User: The site on this target, an ABC-type transport auxiliary lipoprotein component domain-containing protein, mixes hydrophobic strand residues with charged side chains and loop backbone. How can a small helical binder cover the greasy parts while satisfying the polar groups beside them?

The target sequence is: MIGRSAMLRGVAVIGLATGLSACSMLGGSTPLETFDFSPPAASARAAAGRQLQVLVPDPIADKALDGDRIVVRSADNEIANYAGAQWADRLPRLIQSRLVATLDASGRVRAAMRPGLGVASDRQALLEIRSFEYRSAEKVVVAALALKVMDDRSGRILAAADLRGTEPVGADTAVAVTAAFDRLLARLLAEAVPTITR

The starting 78-residue minibinder is: GLPYFDPNSPPTPEAIARLQRLLEALFREIARRGPEGAAELRRLRDEYRRAQALGPEDRAFVLRQVYRQAVNLYLRQQ

Structure prediction before any mutation:
């Protein structure tokens, strides 16, 4: 009686330990938490909108910003990647997609698009990402985007804007940091719309 | 790689000339590798041509954009 009960408990413990070992082998490396940006709010004002078609090419950025890692600045010359987290795509690609969506949702363009669709455009919204970093000592995120609006027929620069700001971060967590970036980016891209559509 | 341009100061004529030579070589290589993306290549060549009339700051800004797009096109051909 006792030997059978002890053997059944022993088998269960061995089975659990074996299962835990198998899970460990299957677990490998821990996946990065992956973040995107929220879609913009749609405008109700549309019907007799502008006939403007806007091309948004892939934004340019320095090497540290031209990837999927979240940049953290701890000192003037000291940057790193936020541990355990990443963007869902190359940061320039995500910002490009958000500007296209923001222009579309604004009701101030007929269409906004990326290159490669073969559709004629009236203007190009050219972006350079100058800063997009979490400043951990100050608990703020910082973004700076250079915008130039180019007439697609002539190649002339019609307008420019320096889109910059900060947003406070409530906690040093990937969720709080990326939520602050999301709010900041939404604000800056909304500010870009009048410059692009004027 | 892409020459660095400090966004807070005007690029030098030498840095712009290097970027232009790099772009011209990249355009030839894209054209040599096949017809995929021919319409996009024509657009980028047109943008390159029109940028020559811009002042150096705007030209450098636009040519860096053209270079990024040309690299993306080149990589898709692989």
């Amino acid at each position: 009686m006792i030997g059978r009960s002890a053997m059944l408990r022993g088998v269960a413990v061995i089975g659990l330990a074996t299962g835990l070992s198998a899970c460990s082998m299957l677990g490998g490396s821990t996946p990065l938490e992956t973040f995107d940006f929220s879609p913009p709010a749609a405008s109700a004002r549309a019907a007799a909108g502008r006939q403007l078609q806007v091309l948004v090419p892939d934004p340019i950025a320095d090497k540290a910003l031209d990837g999927d890692r979240i940049v953290v600045r701890s000192a003037d010359n000291e940057i790193a990647n936020y541990a355990g987290a990443q963007w869902a795509d190359r940061l320039p690609r995500l910002i490009q997609s958000r500007l296209v969506a923001t222009l579309d949702a604004s009701g101030r363009v007929r269409a906004a698009m990326r290159p490669g669709l073969g559709v004629a455009s009236d203007r190009q919204a050219l972006l350079e990402i100058r800063s997009f970093e979490y400043r951990s000592a100050e608990k703020v995120v910082v973004a700076a985007l250079a915008l130039k609006v180019m007439d697609d027929r002539s190649g002339r620069i019609l307008a420019a804007a320096d889109l910059r700001g900060t947003e406070p971060v409530g906690a040093d967590t990937a969720v709080a940091v990326t939520a602050a970036f999301d709010r900041l980016l939404a604000r800056l891209l909304a500010e870009a719309v009048p410059t692009i559509t004027r | 790689g892409l020459p660095y341009f400090d966004p807070n100061s005007p690029p030098t004529p030498e840095a712009i000339a290097r970027l232009q030579r790099l772009l011209e070589a990249l355009f030839r290589e894209i054209a040599r590798r096949g017809p995929e993306g021919a319409a996009e290549l024509r657009r980028l060549r047109d943008e390159y041509r029109r940028a020559q009339a811009l002042g150096p700051e705007d030209r450098a800004f636009v040519l860096r954009q053209v270079y990024r797009q040309a690299v993306n096109l080149y990589l898709r051909q692989q």

Advisor: The starting design lays its third helix against the target's strands and nearby loops, with further contacts from its second helix. Each round is compared with the running best, initially this design. All structures here, and every gain, loss or lack of effect, are computed estimates rather than measurements.

User: What does R64W do in the binder's third helix?

Advisor: It ranks far worse. Binder Arg64 forms a salt bridge with target Glu128 and rests against target Ile60. With tryptophan, no reliable binding arrangement emerges, plausibly because a bulky neutral ring cannot replace that charge pairing.

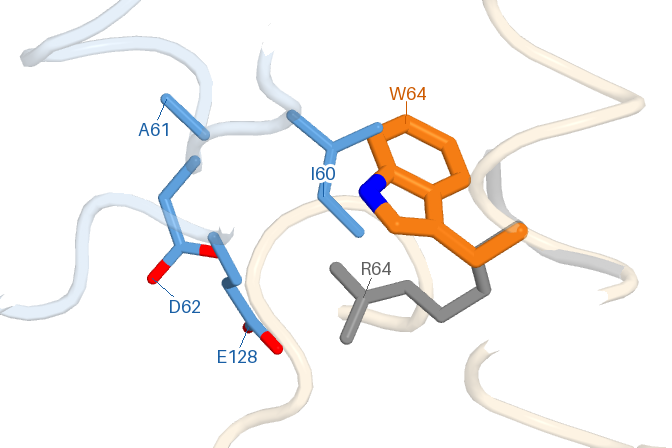
R64W near target Ile60 and Glu128, with the old side chain gray, the new one orange and target residues blue. Each close-up shows one of several predicted models, with close polar atoms joined by dashes; the discussion ignores those that don't recur across predictions.

User: How about E47L, in the second helix?

Advisor: The modelled interaction gets weaker. Binder Glu47 hydrogen-bonds to target Gln124 and touches Met150, although it lies near the like-charged Asp152. Leucine keeps only the Met150 contact, and binder Arg64 now sits near the target's positive Arg130. A purely hydrophobic side chain may suit this partly polar spot poorly.

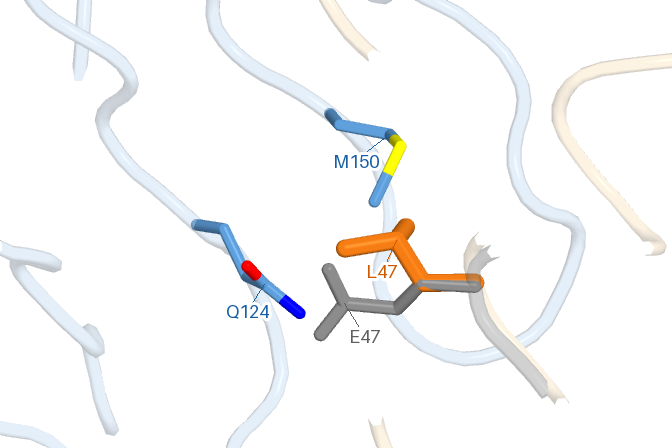
E47L beside target Gln124 and Met150.

User: What happens with E40K in the second helix and R68T in the third?

Advisor: The pair is predicted to destabilize the complex greatly. Binder Glu40 only grazes the target, and lysine finds no lasting partner. Binder Arg68 lies against target Asp58 and Ile60 and pairs with Asp66, whereas threonine reaches only Ile60. Binder Gln69 and Asn72 also lose contacts. This points toward R68T, though the round cannot separate the changes.

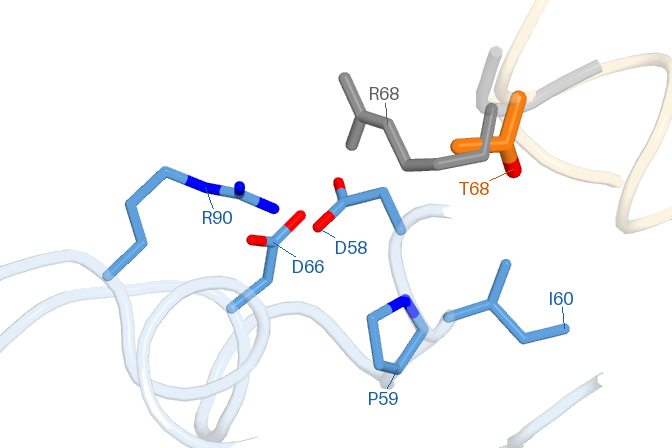
R68T with target Asp58, Ile60, Asp66 and Arg90.

User: And E40D together with R64N?

Advisor: This variant is expected to be a much weaker binder, and it has no dependable placement on the target. Aspartate preserves the charge at binder position 40, but asparagine cannot form the salt bridge to target Glu128. That loss is a reasonable suspect, given R64W.

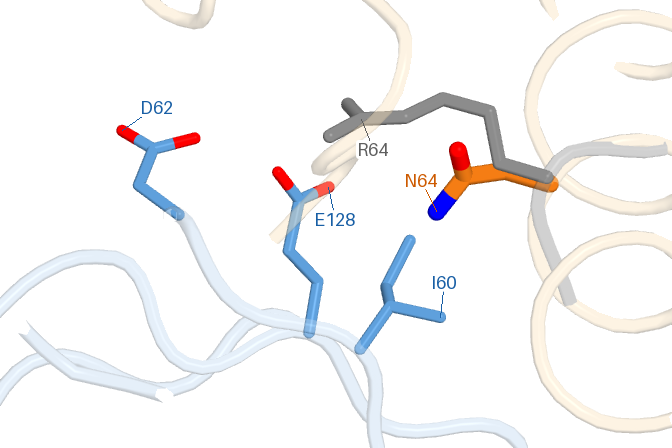
R64N near target Ile60, Asp62 and Glu128.

User: How does F61Y fare in the third helix?

Advisor: It ranks far worse. Binder Phe61 nestles among target Leu126, Glu128, Ala146 and Lys148, all on strands. Tyrosine adds just a hydroxyl, yet the binding arrangement becomes uncertain. Perhaps that group finds neither room nor a hydrogen-bond partner.

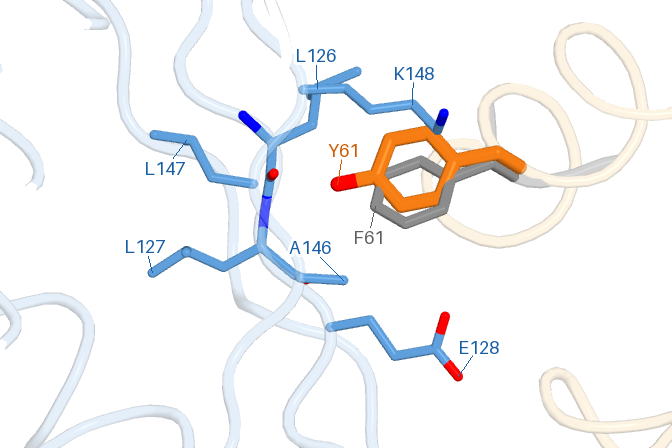
F61Y among target Leu126, Glu128, Ala146 and Lys148.

User: What about R43L, in the second helix, with F61P?

Advisor: The modelled interaction gets much weaker, with no trustworthy pose. Binder Arg43 only brushes the target to begin with. Proline removes the binder's Phe61 ring and may also distort its helix, but neither change is tested alone here.

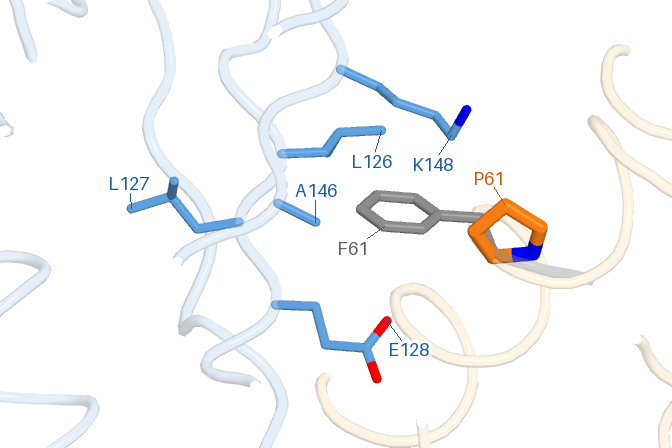
F61P facing target Leu126, Glu128, Ala146 and Lys148.

User: Suppose F61A is combined with R68K?

Advisor: Together they are predicted to destabilize the complex severely, leaving the binder's position unresolved. Alanine gives up the ring that covers the target's strands. Lysine keeps a positive charge that could pair with target Asp66, though with different reach and geometry. Either change could contribute.

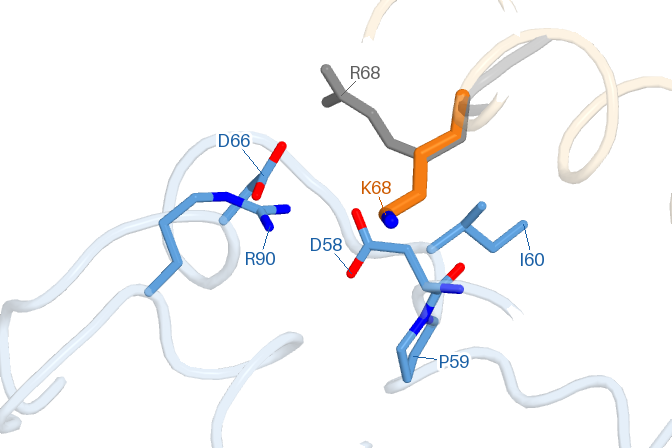
R68K beside target Asp58, Ile60, Asp66 and Arg90.

User: What do R43A and R50M do in the second helix?

Advisor: The design ranks about the same, so the running best is unchanged. Binder Ala43 makes no lasting contact. Binder Met50 loses arginine's hydrogen bond to the target's Asp152 backbone but lies along Arg153, Ser154 and Gly155. A flexible chain following this target loop may make up for the missing bond.

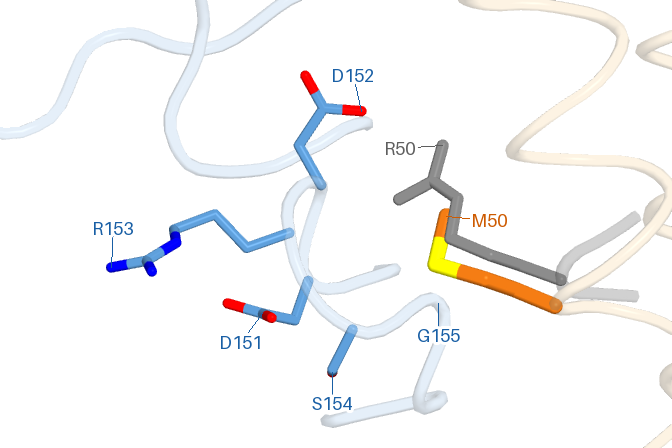
R50M alongside target Asp152, Arg153, Ser154 and Gly155.

User: How does F61W compare?

Advisor: It is expected to be a far weaker binder. Phenylalanine's fit against target Leu126 and Ala146 gives way to an uncertain pose. Tryptophan is aromatic too, so the site seems to select for size and shape as well.

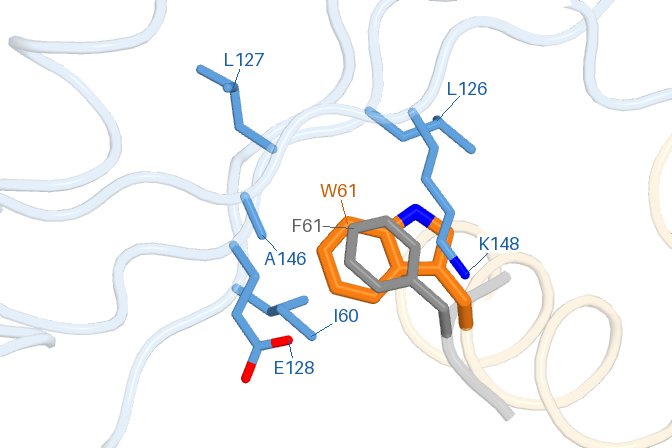
F61W with target Ile60, Leu126, Glu128, Ala146 and Lys148.

User: And Q65W, one turn along the third helix?

Advisor: That ranks much worse. Binder Gln65 touches target Ile60 and Leu126 and hydrogen-bonds to the Leu127 backbone. Tryptophan spreads onto target Pro57 and Pro59 but loses that bond, while binder Arg50, Gln69 and Asn72 lose contacts too. The large ring probably displaces its neighbours at the interface.

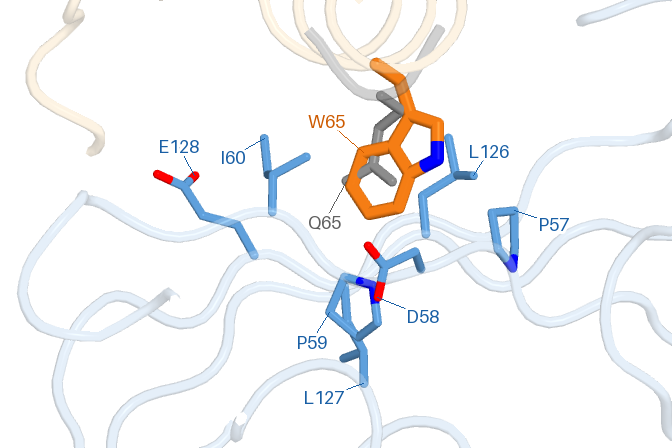
Q65W near target Pro57, Pro59, Ile60, Leu126 and Leu127.

User: What is the effect of F61V?

Advisor: The modelled interaction gets far weaker, and no clear pose remains. Valine is hydrophobic, but it is probably too short to span the patch from target Leu126 to Lys148 as phenylalanine does.

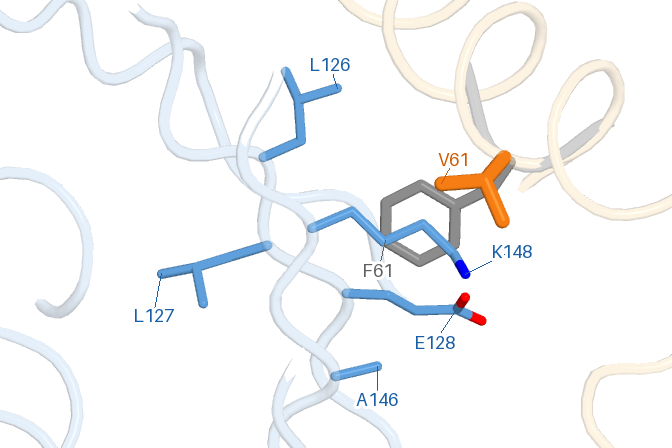
F61V opposite target Leu126, Glu128, Ala146 and Lys148.

User: What about F61A by itself?

Advisor: It ranks far worse, with no reliable placement. A methyl group presumably leaves target Leu126 and Ala146 uncovered. This change alone suffices for a large loss, so its earlier pairing with R68K says little about lysine.

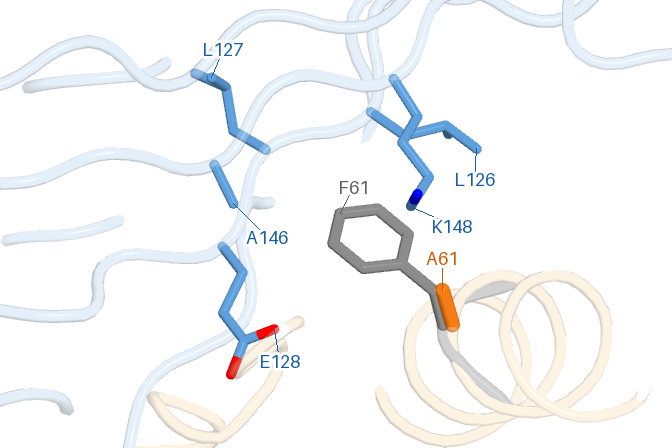
F61A near target Leu126, Glu128, Ala146 and Lys148.

User: What if L54D, in the loop before the third helix, accompanies R64N?

Advisor: The combination is predicted to destabilize the complex greatly, and its geometry is uncertain. Binder Leu54 only skims target Gly155, Arg156 and Ile157. Aspartate brings a charge there, while asparagine again removes the partner of target Glu128. Their shares of the loss are unknown.

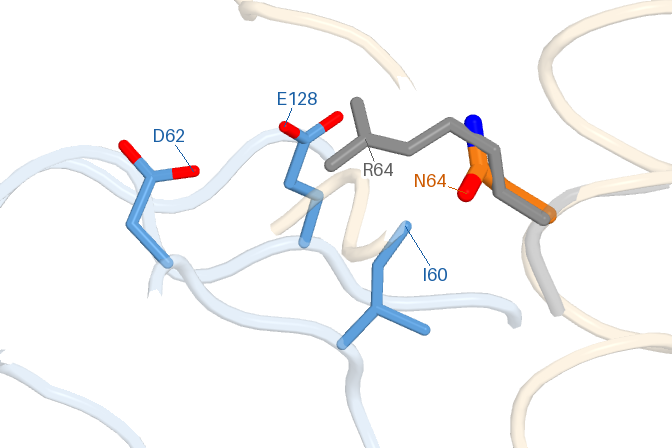
R64N beside target Ile60, Asp62 and Glu128.

User: How does R50Y turn out?

Advisor: It is expected to be a much weaker binder. Binder Arg50 follows the target loop from Asp152 to Gly155, whereas the tyrosine variant cannot be placed with confidence. Since methionine is tolerated alongside R43A, the rigid ring is a likelier problem than the lost charge.

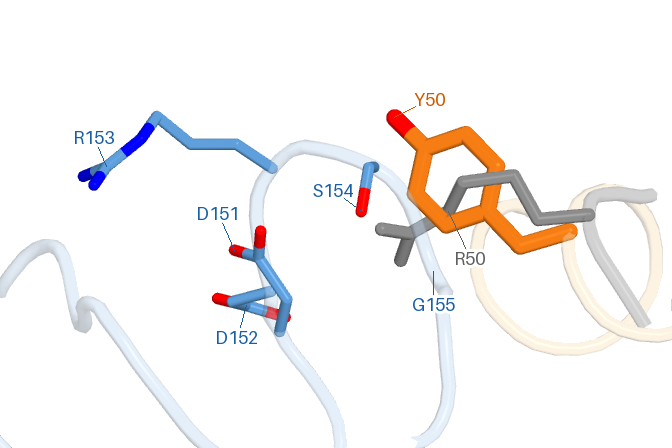
R50Y next to target Asp152, Arg153, Ser154 and Gly155.

User: What does F5I do in the binder's N-terminal loop?

Advisor: It ranks better and becomes the running best. Binder Phe5 has no lasting target contact, and isoleucine only grazes target Ala61. However, neighbouring binder Tyr4 gains a hydrogen bond to the Ala61 backbone and contacts with target Asp62 and Lys63, while binder Arg64 leaves target Ile60. The benefit looks indirect, perhaps from repositioning the loop.

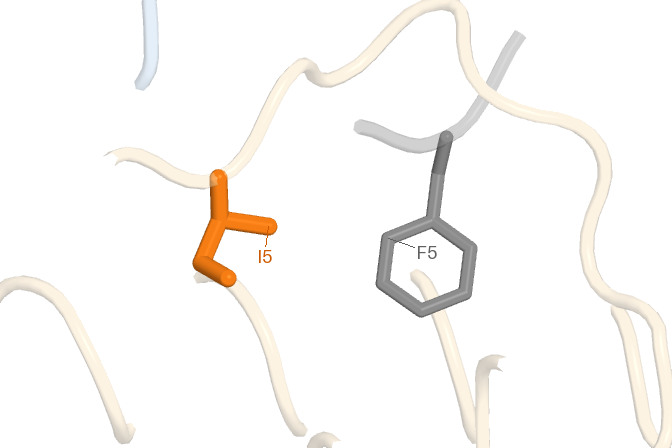
F5I, with no target residue close enough to be drawn.

User: With F5I carried forward, what does F61I do?

Advisor: The modelled interaction gets much weaker, without a dependable pose. Isoleucine is greasy, but its branched shape apparently cannot reproduce the flat ring's fit against target Leu126 and Ala146.

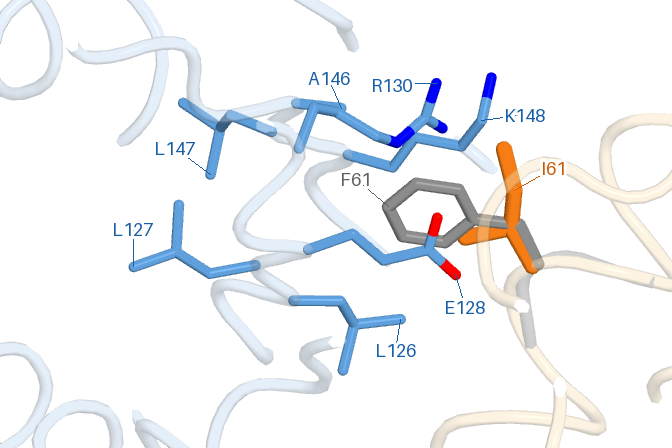
F61I among target Leu126, Glu128, Ala146 and Lys148.

User: How about R43L with E47S?

Advisor: The pair is predicted to stabilize the complex, and both join F5I in the running best. Binder Arg43 has no steady partner, whereas leucine settles against target Gly118 and Val119. Binder Ser47 gives up the hydrogen bond to target Gln124 but removes a negative charge near Asp152 while staying polar. Binder Tyr4 and Arg50 gain hydrogen bonds to the backbones of target Lys63 and Arg153, respectively, although Tyr4 loses target Asp66. New hydrophobic contact and reduced repulsion may both help, but neither change is isolated.

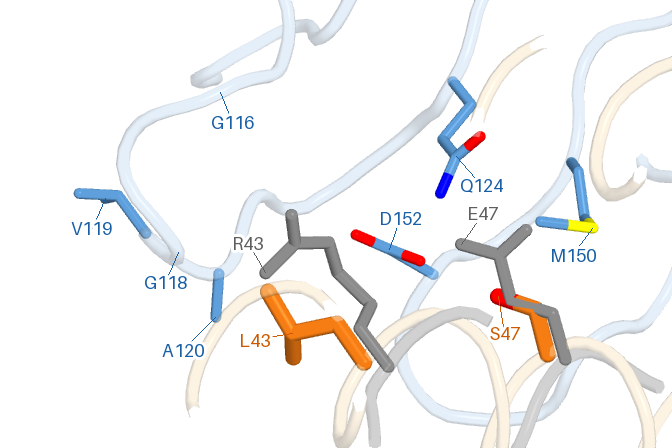
E47S and R43L with target Gly118, Val119, Gln124, Met150 and Asp152.

User: And Q65H on that design?

Advisor: It is expected to be a stronger binder and becomes the running best. Histidine keeps glutamine's contacts with target Ile60 and Leu126 and its bond to the Leu127 backbone, and adds contact with Glu128. Binder Tyr4 also touches target Asp66 again. Unlike tryptophan, this compact ring seems to add packing without sacrificing the hydrogen bond.

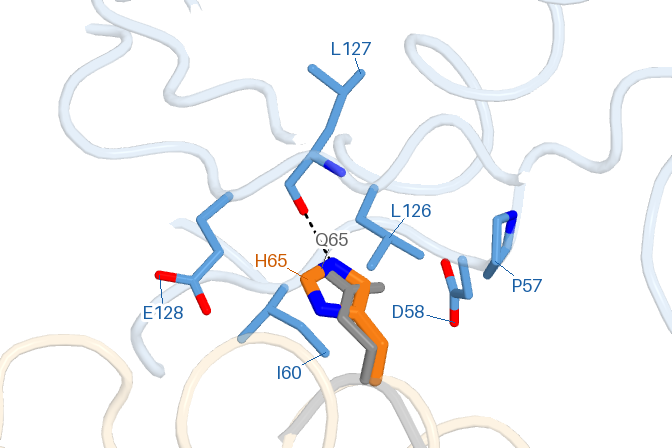
Q65H beside target Ile60, Leu126, Leu127 and Glu128.

User: Which design is best overall?

Advisor: The one carrying F5I, R43L, E47S and Q65H, which ranks far better than the start and has a confidently predicted interface.

Its sequence is: GLPYIDPNSPPTPEAIARLQRLLEALFREIARRGPEGAAELRLLRDSYRRAQALGPEDRAFVLRHVYRQAVNLYLRQQ

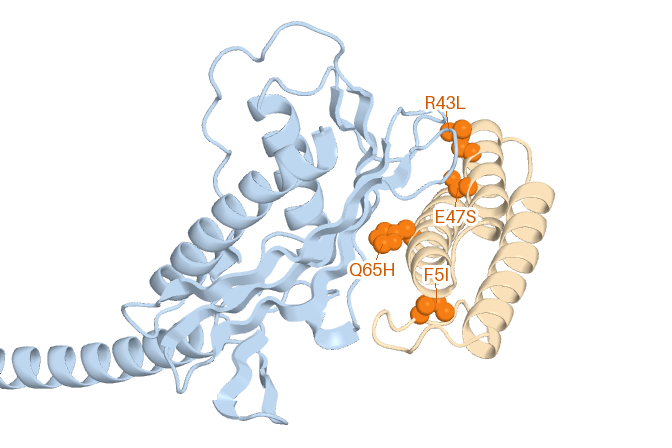
The final complex, with the target pale blue, the binder pale orange and side chains that differ from the start as orange spheres.

User: What does this target want from a binder?

Advisor: The predictions favor a closely fitted third helix. Binder position 61 calls for phenylalanine against target Leu126 and Ala146, and position 65 for a compact side chain that hydrogen-bonds to the target's Leu127 backbone. Around them, binder Arg64, Arg68 and Asp58 form salt bridges with target Glu128, Asp66 and Lys148, respectively, although binder Asp58 is never varied and Arg68 only in pairs.

At the edges, the predictions favor leucine at binder position 43 together with a small polar residue at 47, a long flexible chain at 50, and isoleucine at 5, beside a Tyr4 that engages the target's backbone. They argue against replacing binder Phe61 even with close relatives, removing the arginine salt bridges, putting leucine at 47, or introducing large aromatic rings at 50, 64 or 65.